Designing a minibinder against a Shedu SduA domain protein

The starting design was a 66-residue, three-helix minibinder. Its first helix lay along a largely hydrophobic stretch of the target that includes F16, V18, Y28, I30 and F153. The end of its second helix met the target loop at G34 and A35, and its third rested against target W150 and L154.

The target is an SduA domain-containing protein of the Shedu anti-phage system, from Bacillales: MCFSELTVGTTGDCDFAVFTNRSFMKIYLIEVKGAEFDLVNNPTKKGATFNAKFLEGIDQIIRRKQYSESNSLSYRDEVHRIRATVEAGSQVYNSLLCERGSLMVDKTKPVDVVGVVIGGRHNPSLQHVEDEKRAAWQKSLGFPIELMSWDSFLTRIK

The starting binder: SRYERILEAIAAAEGSRFAADEGAPFPELTDEQRRRMRERMRRRFGPLAEEIYEAMARAYERLRRQ

This is the structural model for those sequences.
Amino acid sequence: MCFSELTVGTTGDCDFAVFTNRSFMKIYLIEVKGAEFDLVNNPTKKGATFNAKFLEGIDQIIRRKQYSESNSLSYRDEVHRIRATVEAGSQVYNSLLCERGSLMVDKTKPVDVVGVVIGGRHNPSLQHVEDEKRAAWQKSLGFPIELMSWDSFLTRIK
Amino acid sequence: SRYERILEAIAAAEGSRFAADEGAPFPELTDEQRRRMRERMRRRFGPLAEEIYEAMARAYERLRRQ
Repeated sequence: MCFSELTVGTTGDCDFAVFTNRSFMKIYLIEVKGAEFDLVNNPTKKGATFNAKFLEGIDQIIRRKQYSESNSLSYRDEVHRIRATVEAGSQVYNSLLCERGSLMVDKTKPVDVVGVVIGGRHNPSLQHVEDEKRAAWQKSLGFPIELMSWDSFLTRIK
Repeated sequence: SRYERILEAIAAAEGSRFAADEGAPFPELTDEQRRRMRERMRRRFGPLAEEIYEAMARAYERLRRQ
């Protein structure tokens, strides 16, 4: 099931969310930036970094993941309440049942939260910088996060 | 895949923005509604706008036919 503008405690609204999987519910928290900017700014290798708009998306996901961990039991109960409300036929957070029927999840089990940031354009000449920065962020954060340009996202959806 | 689910969420939000107040969850977009959506996509996504629009339009049609 899919959502837009999903509230995550006091951390604000996530652009999109996906509730999925069986037994253990998996939640994708998704921040979407435009594609009016290059994902890796500054063509010089010494100055190349992720664009500030993309870094803002990472920061938003970090805050929401931290909330979900610091409030793990109450957040589990909250997201299962949202799921049950949508499955009962109510529309909250612009909800959509993307899969036919109910999720087959156990509300007593932990919820798996994954971050996703989509934004900017890929520059092939800076692919090595993009890969290096992505790996560094994933290692530093210590939780599952997907970081991709719009070019990469479009390739993955075929 | 999870990427298809993400695309569906994006497509549903964008399509519903232009087709508000319809009785069905995914009403058919008029030609004018499609044009407005396409123009918004050009402003937000620049050179990638056509590819993103086409991907979203396909996802919206799939959701509408469910």

All structures and effects on binding here were computed, and none was measured. Each design mutated the best binder so far, the incumbent, and was compared with it.

1. I6L+R44Y+E51I+I52Q changed all three helices. I6 had touched target I30, V116 and F153, R44 had made a backbone hydrogen bond to target A35, and E51 and I52 had leaned on target L154, with I52 also on W150. The mutations rendered the binder far less potent in the prediction, with no reliable placement on the target. Polar glutamine in a hydrophobic contact may have hurt, but the four effects cannot be separated.

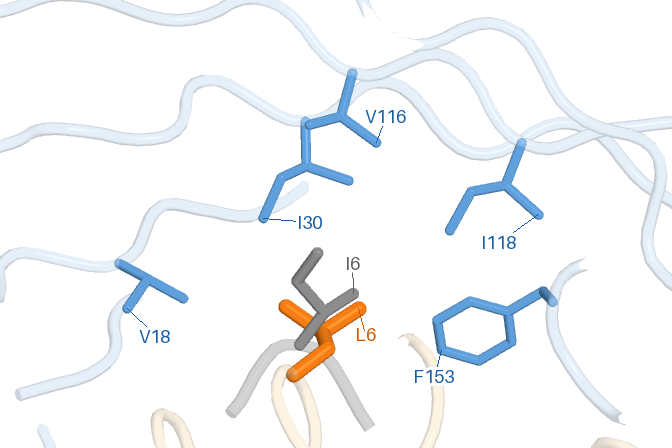
I6L overlaid on the earlier pose near target I30, V116 and F153, with the old side chain gray, the new one orange and target residues blue. In every panel, a dashed line is a polar contact in that particular model; the text counts only contacts that most of the models share.

2. E8D shortened an acidic side chain that grazed target L96 and C98. Following this mutation, the modelled complex was more stable, and the design became the incumbent. D8 only brushed target L96, so the contacts do not explain the gain.

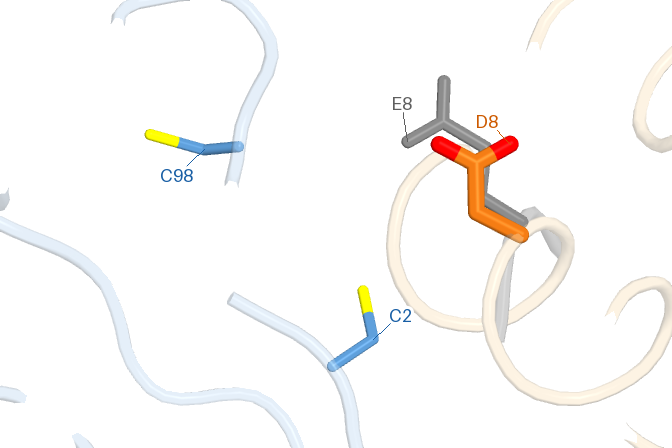
E8D beside target C2 and C98.

3. Y3F+P25E removed a hydroxyl and replaced a loop proline that had no lasting target contact. Y3 had hydrogen-bonded to target E146 and R156 and touched M148 and F153. With this pair, the binder was predicted to hold the target far less firmly. No convincing pose emerged, and either the lost hydrogen bonds or a looser loop could have contributed.

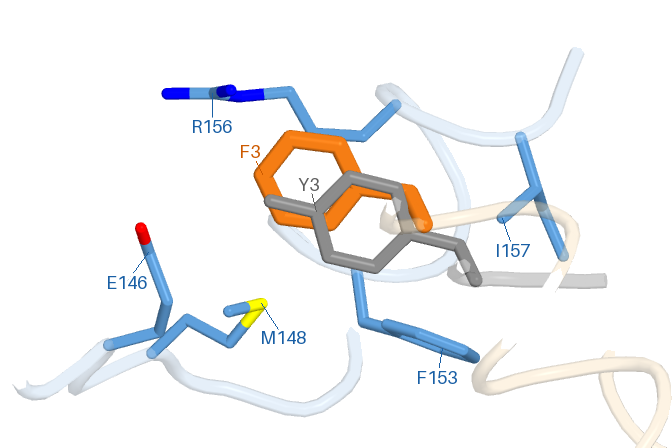
Y3F among target E146, M148, F153 and R156.

4. I10F enlarged a side chain that rested on target F16. It rendered the binder less potent in the model. F10 kept that contact and reached target W150 too, but the ring may have been too bulky for the helix to sit comfortably.

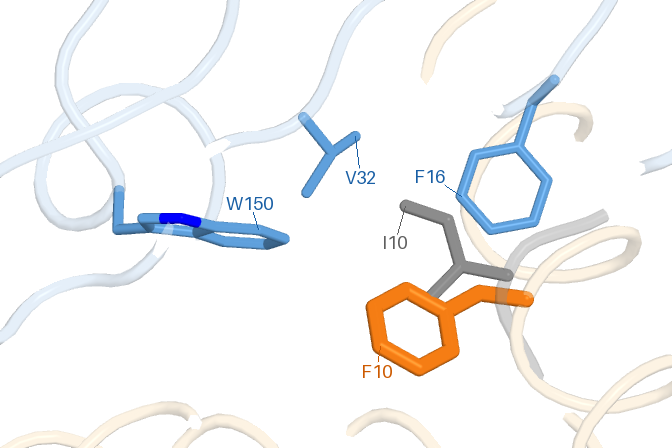
I10F near target F16, V32 and W150.

5. R2M replaced an arginine that lay against target Y28 and formed a salt bridge with E146. Afterwards, the computed complex was more stable, making this the new incumbent. M2 kept the Y28 contact without the bridge, which suggests that the charge pair had been worth little.

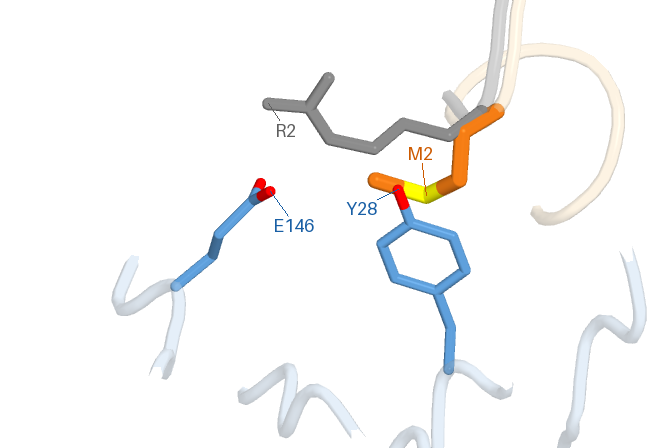
R2M beside target Y28 and E146.

6. I6W put the largest side chain where isoleucine had nestled against target I30 and F153. With it, the binder was expected to hold the target less firmly. W6 additionally reached target Y28, V116, E146 and M148, but binder Y3 lost its hydrogen bond to target E146, and binder R5 left target V18. The indole seems to have won its contacts by crowding its neighbors.

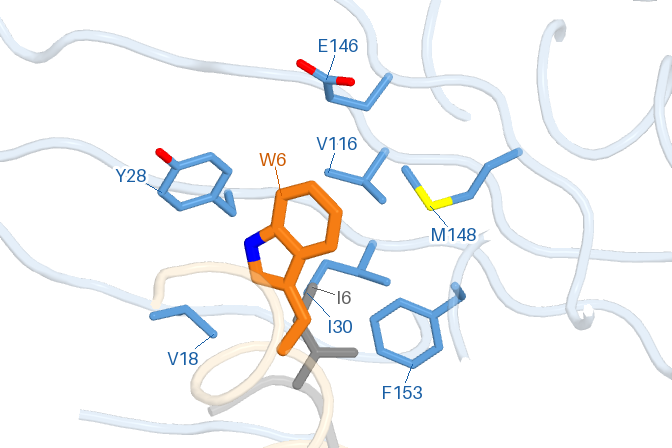
W6 and the isoleucine it replaced, among target Y28, I30, V116 and F153.

7. M2E+E14N put an acid in place of the methionine on target Y28 and changed a glutamate with no persistent target contact. The pair rendered the binder far less potent by prediction, and it could not be placed with confidence. Repulsion from target E146 and asparagine's weak preference for helices are both possible causes, though neither was isolated.

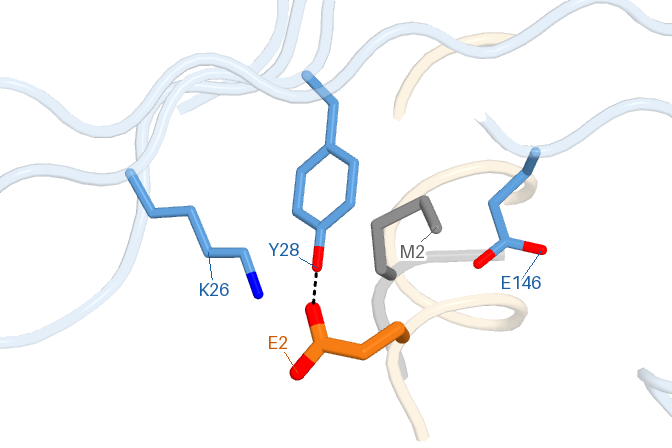
M2E near target K26, Y28 and E146.

8. L7I+E51P altered a leucine touching target F153 and I157, and a glutamate that touched target L154 and paired with K158. Following these mutations, the predicted complex was more stable, and both were carried forward. I7 and P51 kept the hydrophobic contacts and the salt bridge disappeared, while binder I6 reached target I118 and binder R44 met target G34. Proline is often tolerated early in a helix, and a subtle repacking may have helped, but the credit belongs to the pair.

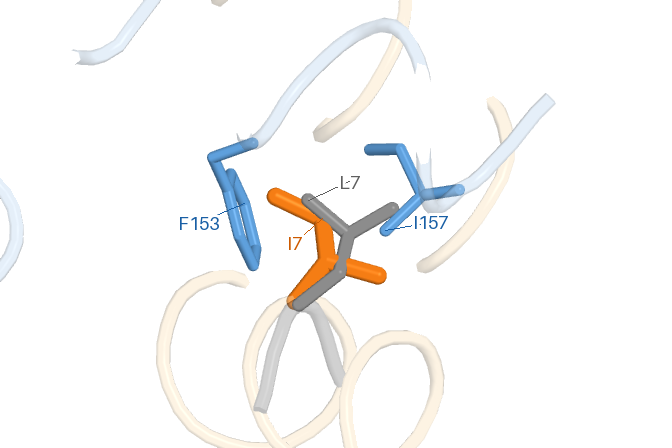
L7I against target F153 and I157.

9. M2E+Y3F+A9I+Y60L combined two earlier mutations with two new ones. M2 had touched target V18 and Y28, Y3 had hydrogen-bonded to target E146 and R156, A9 had sat against target C2 and F16, and Y60 had no regular contact. With all four, the modelled binder held the target more firmly and took over as incumbent. The pose shifted: E2 formed a salt bridge with target K26 and a hydrogen bond to Y28, F3 lay against target Y28, E146, M148 and R156, I9 met target C2 and V18, and L60 grazed target L97. M2E and Y3F had each been part of a steep loss, so their value probably depended on the accompanying mutations and the new seating.

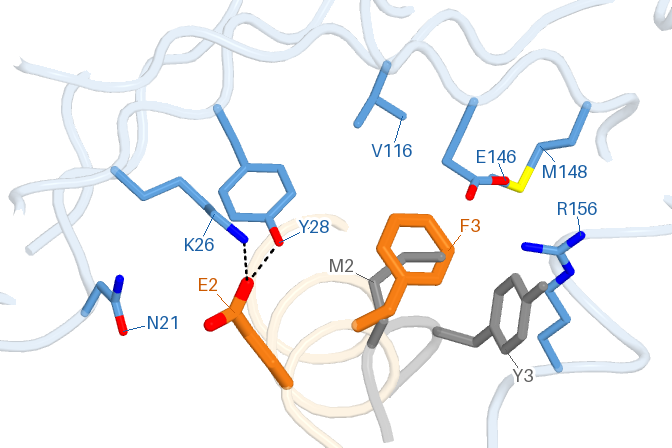
Y3F and M2E near target K26, Y28, E146 and M148, with the old binder overlaid on the new pose.

10. R44F replaced an arginine that hydrogen-bonded to the backbone of target V32, touched G34 and made a backbone-to-backbone bond with A35. It rendered the binder far less potent in the calculation. F44 lay against target K33 and G34, but both hydrogen bonds vanished, the pose moved, and binder E2 lost its bridge to target K26. Arginine had apparently anchored this loop in a way a ring could not.

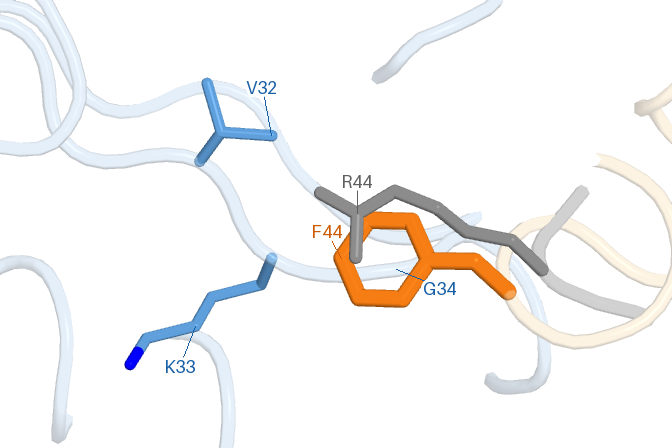
R44F beside target V32, K33 and G34.

11. I9A trimmed the side chain touching target C2 and V18 back to the original alanine. Following this reversion, the complex was predicted to be far less stable, with no dependable pose. Alanine had sufficed in earlier incumbents, so the shifted arrangement seems to have relied on isoleucine filling this space.

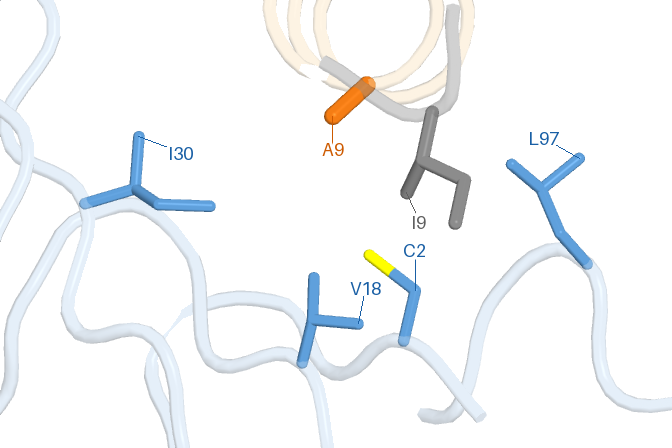
I9A overlaid on the earlier pose near target C2, V18, I30 and L97.

12. S16T added a methyl group to a serine that skimmed target L97. With it, the binder held the target about as firmly in the model, and the incumbent stayed. T16 lightly touched target L96 and L97, probably too marginally to matter.

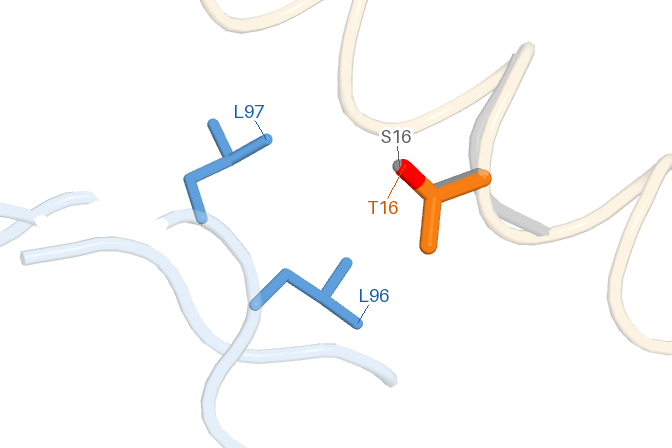
S16T beside target L96 and L97.

13. I6K+R43F changed an isoleucine resting on target V18 and Y28 and an arginine that only brushed target E36. Together they rendered the binder far less potent, as computed, and left its position uncertain. Burying a lysine charge in hydrophobic surroundings is the likelier cause, although R43F may share the blame.

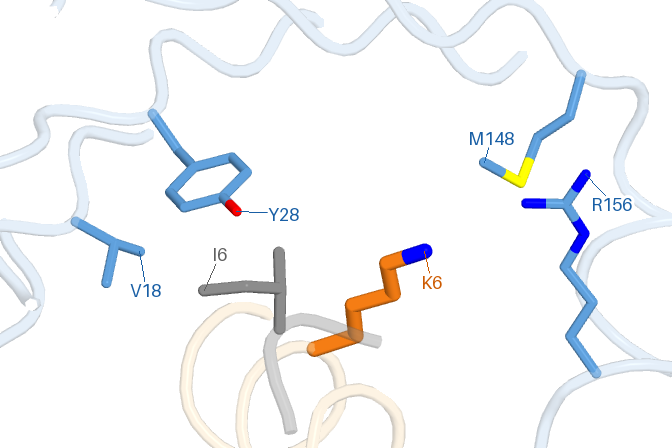
I6K overlaid on the earlier pose near target V18, Y28, M148 and R156.

14. E14Q neutralized a glutamate that now lay against target F16. Following the mutation, the modelled complex was about equally stable, and the design was not kept. Q14 held the same contact, suggesting that the charge mattered little. Elsewhere, binder R17 gained hydrogen bonds to target S4 and the D15 backbone, while binder R62 left target K158.

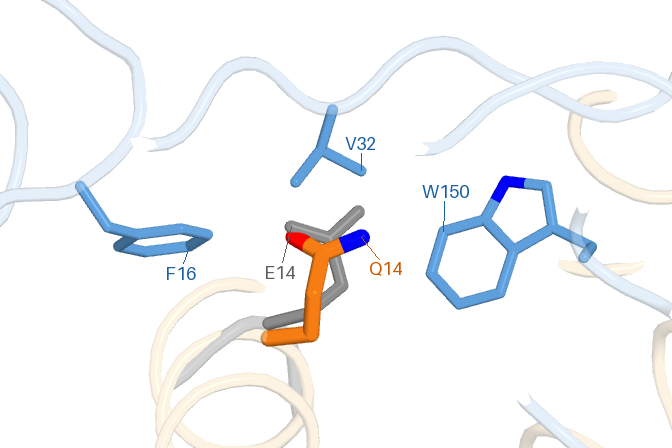
E14Q near target F16, V32 and W150.

15. F3Y+R17F+L48A+P51E touched four interface sites. F3 had lain among target Y28, E146, M148 and R156, R17 had paired with target D15 and touched F16, and L48 and P51 had rested on target W150 and L154, respectively. With these mutations, the binder was predicted to hold the target far less firmly, and no trustworthy pose remained. Removing a salt bridge and shrinking a hydrophobic contact could both have cost it, but no single cause was identifiable.

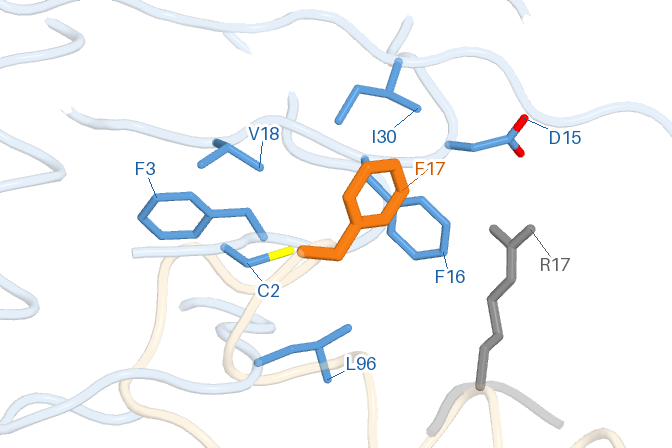
R17F overlaid on the earlier pose near target D15, F16 and V18.

16. R17W changed only the arginine that bridged to target D15 and leaned on F16. It rendered the binder far less potent in the prediction. W17 made no sustained target contact, and the loss spread along the helix: binder E2 lost its hydrogen bond to target Y28, and binder I7 and I10 left target M148 and I118, respectively. The arginine had probably pinned down this end of the helix.

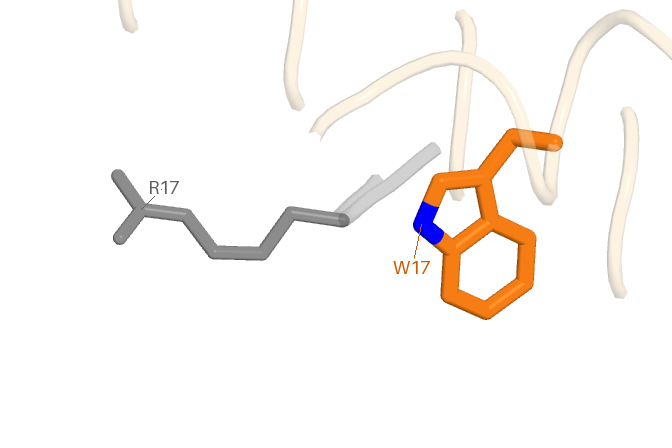
R17W, with the old binder overlaid on the new pose.

The best design overall was design 9, which carried R2E+Y3F+L7I+E8D+A9I+E51P+Y60L relative to the start. It was predicted to bind far better than the starting binder, with a confidently modelled interface.

Its sequence: SEFERIIDIIAAAEGSRFAADEGAPFPELTDEQRRRMRERMRRRFGPLAEPIYEAMARALERLRRQ

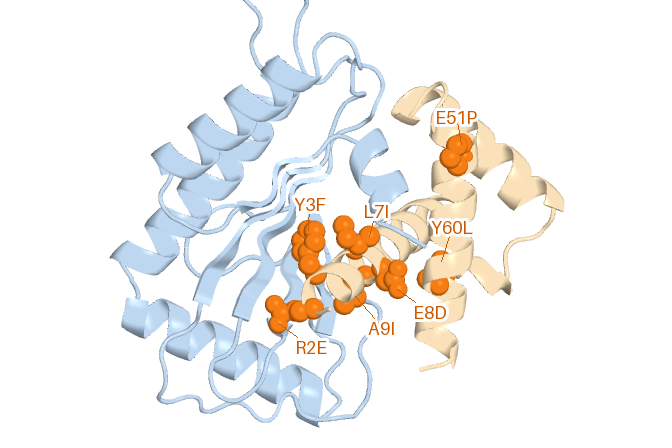
The final complex, with the target pale blue, the binder pale orange and side chains that differ from the start as orange spheres.

The predictions favor a first helix with a snug hydrophobic face: isoleucines at binder positions 6, 7, 9 and 10, covering target V18, Y28, I30, F153 and I157. They disfavor large aromatics at 6 and 10, probably a charge at 6, and alanine at 9 in the final pose. Binder E2, paired with target K26, and binder F3, against target Y28 and M148, are supported only as part of the combination that included I9.

Around that face, the predictions favor two binder arginines, R17 at target D15 and R44 at the backbone of target V32, and aromatic replacements for either should be avoided. Binder F45, L48, P51 and I52 supply nonpolar cover for target W150 and L154, though none was tested alone. Binder positions 14 and 16 tolerated conservative swaps. Throughout, a good fit seemed to count for more than added bulk or extra contacts.